# Antibody substitutions against a ribbon-helix-helix protein

The antibody Fv studied here covers a helical face of a ribbon-helix-helix domain-containing protein, where small aliphatic side chains lie between acidic ones, along with the adjoining loop and a nearby tryptophan.

Target sequence: MSPVEKRSVTIRGHRTSYSLEKPFYDDLVAIAATRELTLAALVAEVDETRPRDTNLSSALRLHVLEWAKRGESI

Starting Fv: VH: QVQLVQSGAEVKKPGSSVKVSCKASGYTGTVTIDSWVRQAPGQGLEYLGYILASRGRINYNEKFKGRVTITADKSTSTAYMELSSLRSEDTAVYYCARRYYDVESGDFEQVWGQGTMVTVSS VL: DVVMTQSPLSLPVTLGQPASISCRSSQSVVPLYGNINPNWFQQRPGQSPRRLIYKTSNRASGVPDRFSGSGSGTDFTLKISRVEAEDVGVYYCMQLYEGRETFGQGTKLEIK

All structures and outcomes here come from calculation, and none rests on a measurement. Binder residues carry H: (heavy) or L: (light), target residues have no prefix, and numbering is sequential along each chain. Each variant is built on and compared with the baseline, the best design so far.

## H:I33Q

H:I33Q leaves predicted binding about the same. The CDR-H1 isoleucine rests on A33, whereas the polar glutamine only grazes T34. The pose shifts, trading CDR-H1 contacts with D26 for rearranged CDR-H3 packing, which may compensate. The starting design remains the baseline.

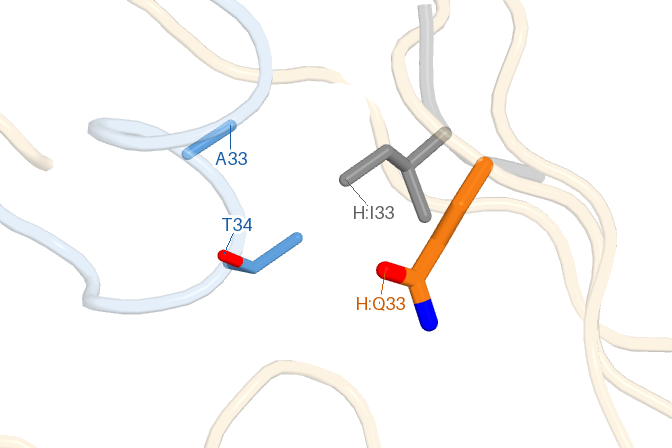
H:I33Q beside A33 and T34, with the old side chain gray, the new one orange and target residues blue. Each close-up shows one of several predicted models, with close polar atoms joined by dashes; a bond that most other predictions lack is treated as absent in the text.

## H:I33F + H:R57M

The calculation is indifferent to H:I33F + H:R57M. Phenylalanine extends the contact with A33 to A30 and T34, while methionine in CDR-H2 keeps arginine's contact with W67 but loses G71. The effects may cancel or may both be small, and neither substitution is kept.

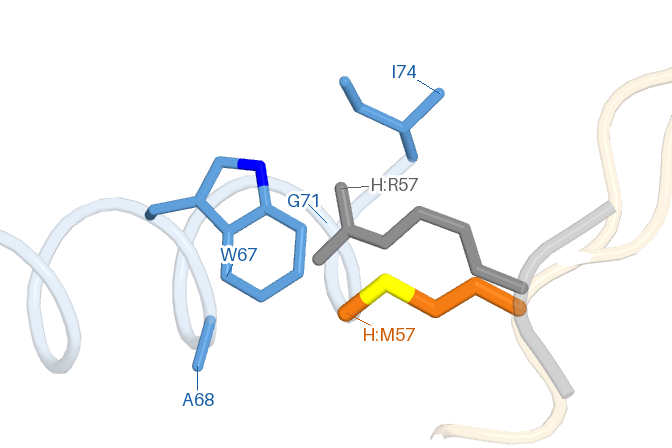
H:R57M near W67, A68, G71 and I74.

## H:T30L + L:G99I

H:T30L + L:G99I is expected to hurt and is dropped. Leucine lacks the hydroxyl of the CDR-H1 threonine, and the hydrogen bond to D26 disappears. In CDR-L3, isoleucine lies against T34 and W67, where glycine only brushes T34. The pose also moves, and L:N39 loses its hydrogen bond to E36. Lost polar contacts plausibly outweigh the added packing, though neither substitution is isolated.

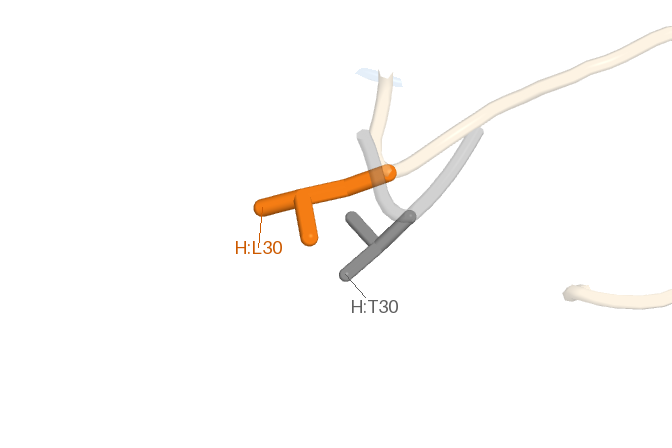
H:T30L, with the old binder laid onto the new pose.

## H:L52V

H:L52V makes little difference in silico, so the baseline stands. The shorter CDR-H2 side chain still meets A30 but no longer reaches W67, and L:Y33 picks up E45. Leucine's contact with the tryptophan appears dispensable here.

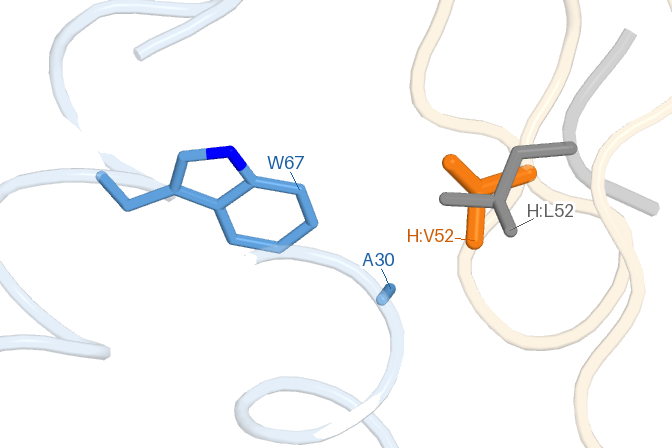
H:L52V with A30 and W67.

## H:V31K + H:F108I

H:V31K + H:F108I brings a large predicted loss and is discarded. In the baseline, the CDR-H1 valine covers D26, V29 and A30, and the CDR-H3 phenylalanine covers V29, A32 and A33. The variant cannot be placed reliably, so its contacts are unknown. Adding a charge and removing a ring over this mostly nonpolar patch could each contribute.

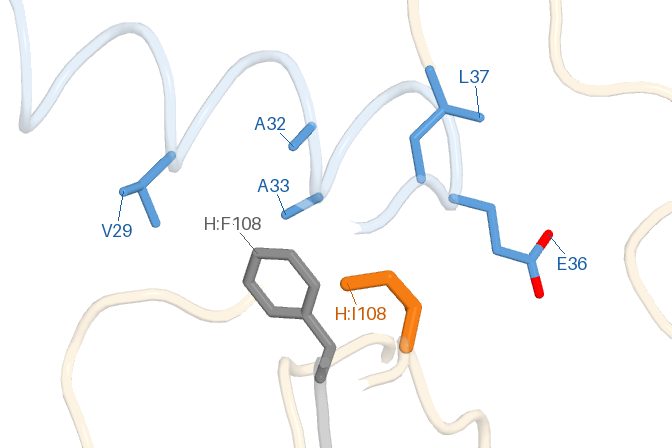
H:F108I with V29, A32, A33, E36 and L37.

## H:Q110N + L:N37T

Predicted binding is stronger with H:Q110N + L:N37T, which becomes the baseline. Neither new side chain holds a stable target contact. Before the change, H:Q110 in CDR-H3 has none either, and L:N37 in CDR-L1 only skims E36.

The pose shifts: H:I33 gains T34, H:R55 gains D26 and H:F108 gains E36, while H:T30 and H:V31 release D26 and H:V31 also leaves V29. The benefit may come indirectly from this reseating and cannot be assigned to either substitution.

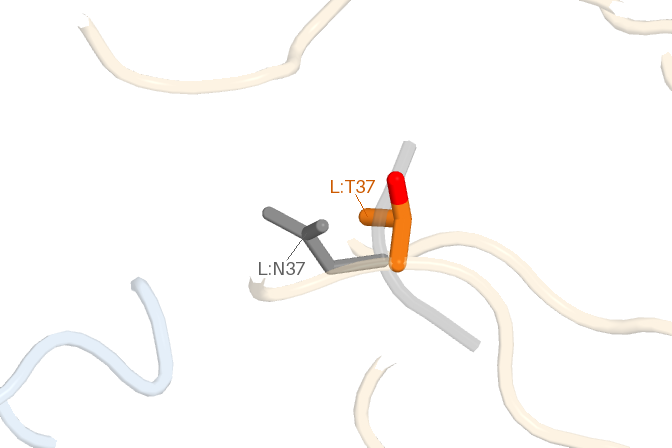
The L:N37T site in close-up.

## H:G56H

H:G56H is neutral in the calculation and is not retained. The CDR-H2 glycine makes a backbone hydrogen bond to the backbone of I74, whereas histidine has no lasting contact. New packing of H:R57 on G71 and H:V103 on L39 may offset that loss.

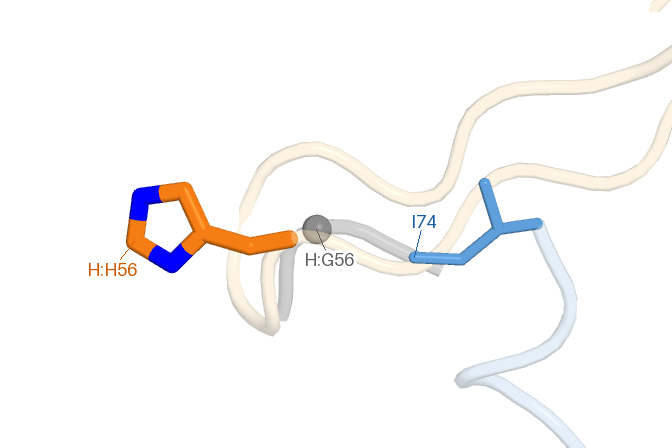
H:G56H beside I74.

## H:R57F

H:R57F outperforms the baseline in silico and is carried forward. Arginine lies against W67 and E72 and hydrogen-bonds to the W67 backbone. Phenylalanine instead nestles among D27, A30, I31 and W67, suggesting that a flat, nonpolar ring fills this site better. The earlier methionine, tried alongside another substitution, reaches only W67, so shape may matter as well as hydrophobicity. Hydrogen bonds also appear between the H:I58 and E72 backbones and from H:R99 to the T34 backbone.

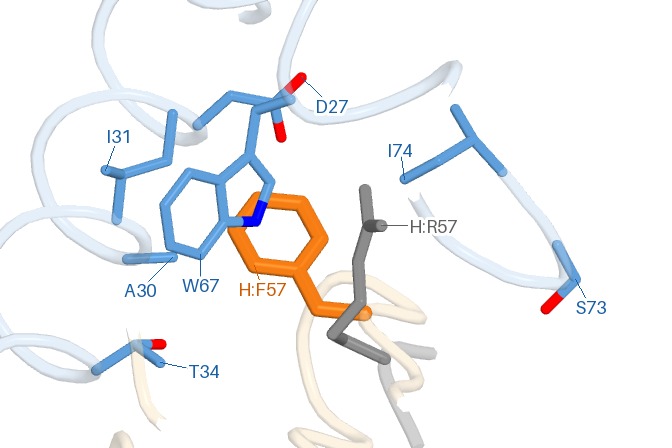
H:R57F among D27, A30, I31, T34 and W67.

## H:I58T

The calculation disfavors H:I58T, so isoleucine stays. This CDR-H2 residue packs against E72 and shares a backbone hydrogen bond with it, while threonine merely grazes G71. H:F57 also loses I31, and L:E98 moves its packing from W67 to R70. The larger, nonpolar side chain may help position the loop that carries the neighboring ring.

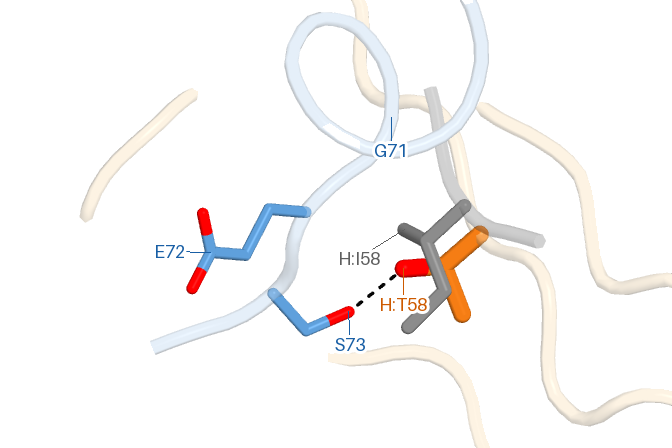
H:I58T with G71, E72 and S73.

## H:R99N + L:E98D

Predicted binding is weaker with H:R99N + L:E98D, and the pair is set aside. In CDR-H3, arginine hydrogen-bonds to the T34 backbone and forms a salt bridge with E36; the short, neutral asparagine does neither. In CDR-L3, glutamate touches W67 and pairs with R70, which the shorter aspartate scarcely reaches. The pose shifts too. Lost reach at either position could explain the result.

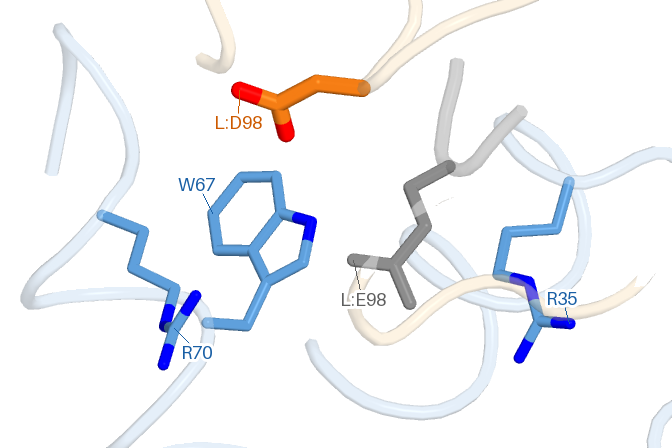
L:E98D with R35, W67 and R70.

## H:R55V

H:R55V is expected to hurt badly and is rejected. The CDR-H2 arginine lies across D26 and A30 and forms a salt bridge with D27. Valine retains only A30. With no other contacts changing, the likely cause is the loss of a long, positive side chain at this acidic patch.

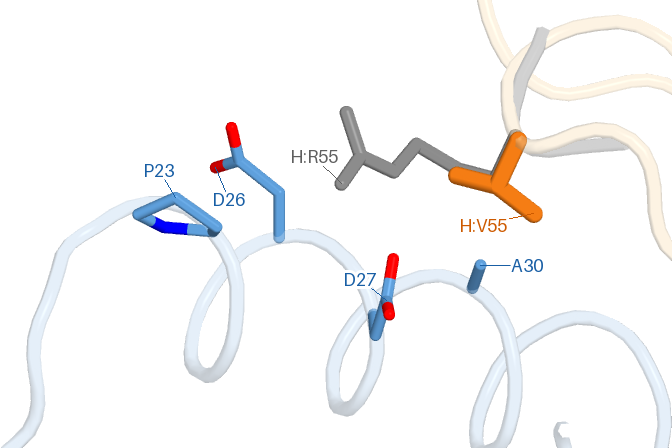
H:R55V with P23, D26, D27 and A30.

## L:I36A + L:E98D

L:I36A + L:E98D yields no clear predicted change, and the baseline holds. Alanine in CDR-L1 gives up isoleucine's packing on R35 and L37. Aspartate trades the W67 contact and R70 salt bridge for a backbone hydrogen bond to R70, and L:Y97 gains a backbone hydrogen bond to R35. Since L:E98D is tolerated here, H:R99N is the likelier cause of the earlier loss, though this is not an isolated test.

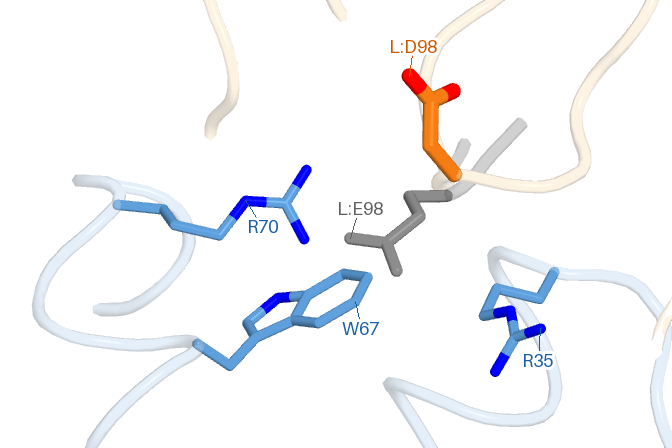
L:E98D beside R35, W67 and R70.

## H:Y100M + H:G106D

H:Y100M + H:G106D gives a predicted gain and becomes the baseline. Both lie in CDR-H3, where neither old residue nor the new methionine makes a persistent target contact. Aspartate adds packing against T38. H:Y101 gains V29 and A33, and H:V31 gains A33, while the losses include the salt bridge from H:R99 to E36. The loop may settle more snugly on the helix, but the contributions cannot be separated.

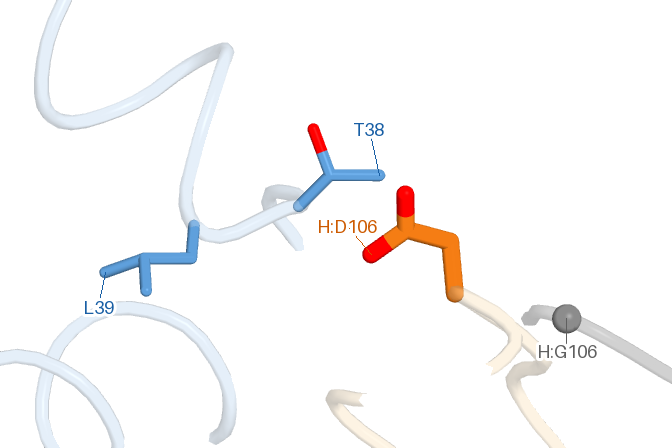
H:G106D near T38 and L39, with the old binder laid onto the new pose.

## H:R55N + L:Y54K

H:R55N + L:Y54K underperforms in silico and is not kept. Asparagine hydrogen-bonds to D27 but lacks arginine's salt bridge, its packing on D26 and A30, and its hydrogen bond to the P23 backbone. The framework tyrosine lightly touches E36, lysine has no stable contact, and the pose moves. The result fits a preference for arginine at H:55, although L:Y54K may contribute.

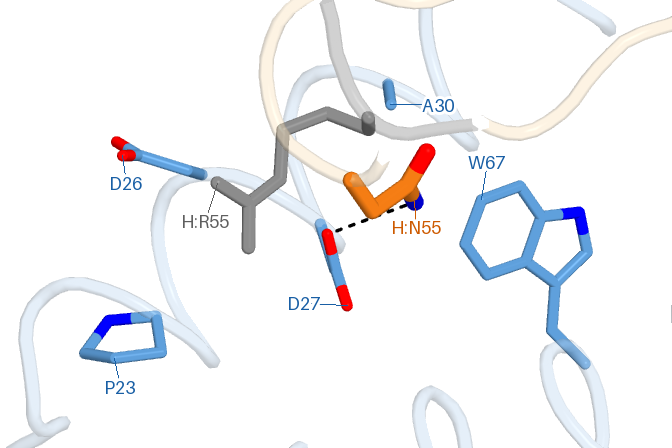
H:R55N with P23, D26, D27, A30 and W67.

## H:D102E

With H:D102E, predicted binding is essentially unchanged, and aspartate stays. Neither acid engages the target steadily from this CDR-H3 position, so the extra methylene probably matters little. Elsewhere, L:Y33 moves from T49 to A44.

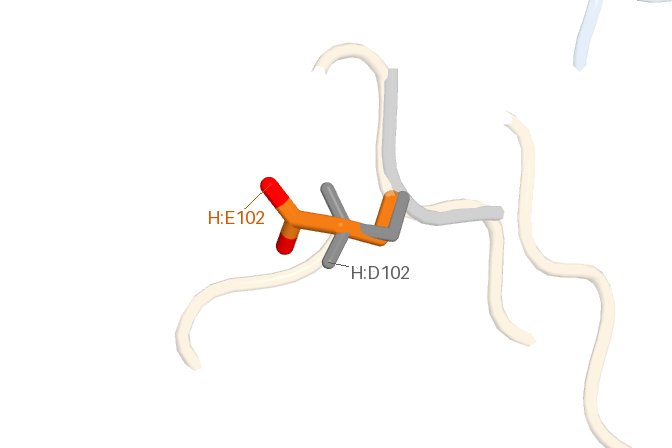
The H:D102E site in close-up.

## The final design and what the target favors

The best design carries H:R57F + H:Y100M + H:G106D + H:Q110N + L:N37T. Its predicted binding is far stronger than that of the starting Fv, and its interface is modelled with confidence.

Final Fv: VH: QVQLVQSGAEVKKPGSSVKVSCKASGYTGTVTIDSWVRQAPGQGLEYLGYILASRGFINYNEKFKGRVTITADKSTSTAYMELSSLRSEDTAVYYCARRMYDVESDDFENVWGQGTMVTVSS VL: DVVMTQSPLSLPVTLGQPASISCRSSQSVVPLYGNITPNWFQQRPGQSPRRLIYKTSNRASGVPDRFSGSGSGTDFTLKISRVEAEDVGVYYCMQLYEGRETFGQGTKLEIK

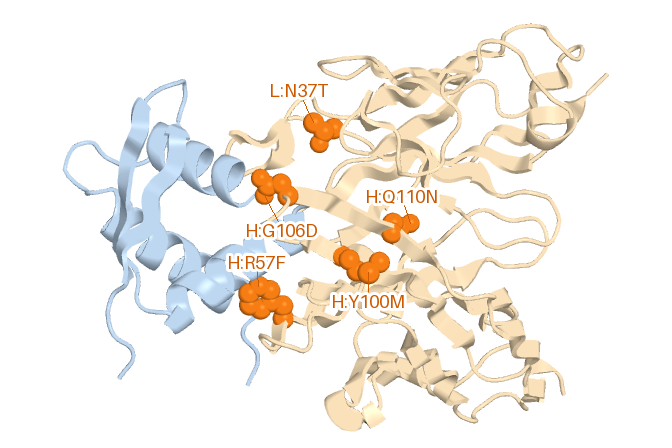
The final complex, with the target pale blue, the binder pale orange and side chains that differ from the start as orange spheres.

The predictions most clearly favor three features of CDR-H2: a long, positive arginine at H:55 facing D26 and D27, an aromatic ring at H:57 against A30, I31 and W67, and isoleucine over threonine at H:58.

The remaining preferences are less certain, resting largely on modelled contacts and paired substitutions. In the favored design, nonpolar and aromatic side chains at H:V31, H:I33, H:Y101, H:V103 and H:F108 cover the helix and loop from V29 to L39, and H:D106 meets T38. H:R99 reaches the T34 backbone, L:N39 and L:R51 give E36 polar and positive partners, and L:E98 pairs with R70.

The calculations argue against short, neutral residues at H:55 and against the pairs H:V31K + H:F108I, H:T30L + L:G99I and H:R99N + L:E98D. Added hydrophobic contact does not always bring a predicted gain, while substitutions with little direct contact sometimes do, so each change is best judged across the whole interface.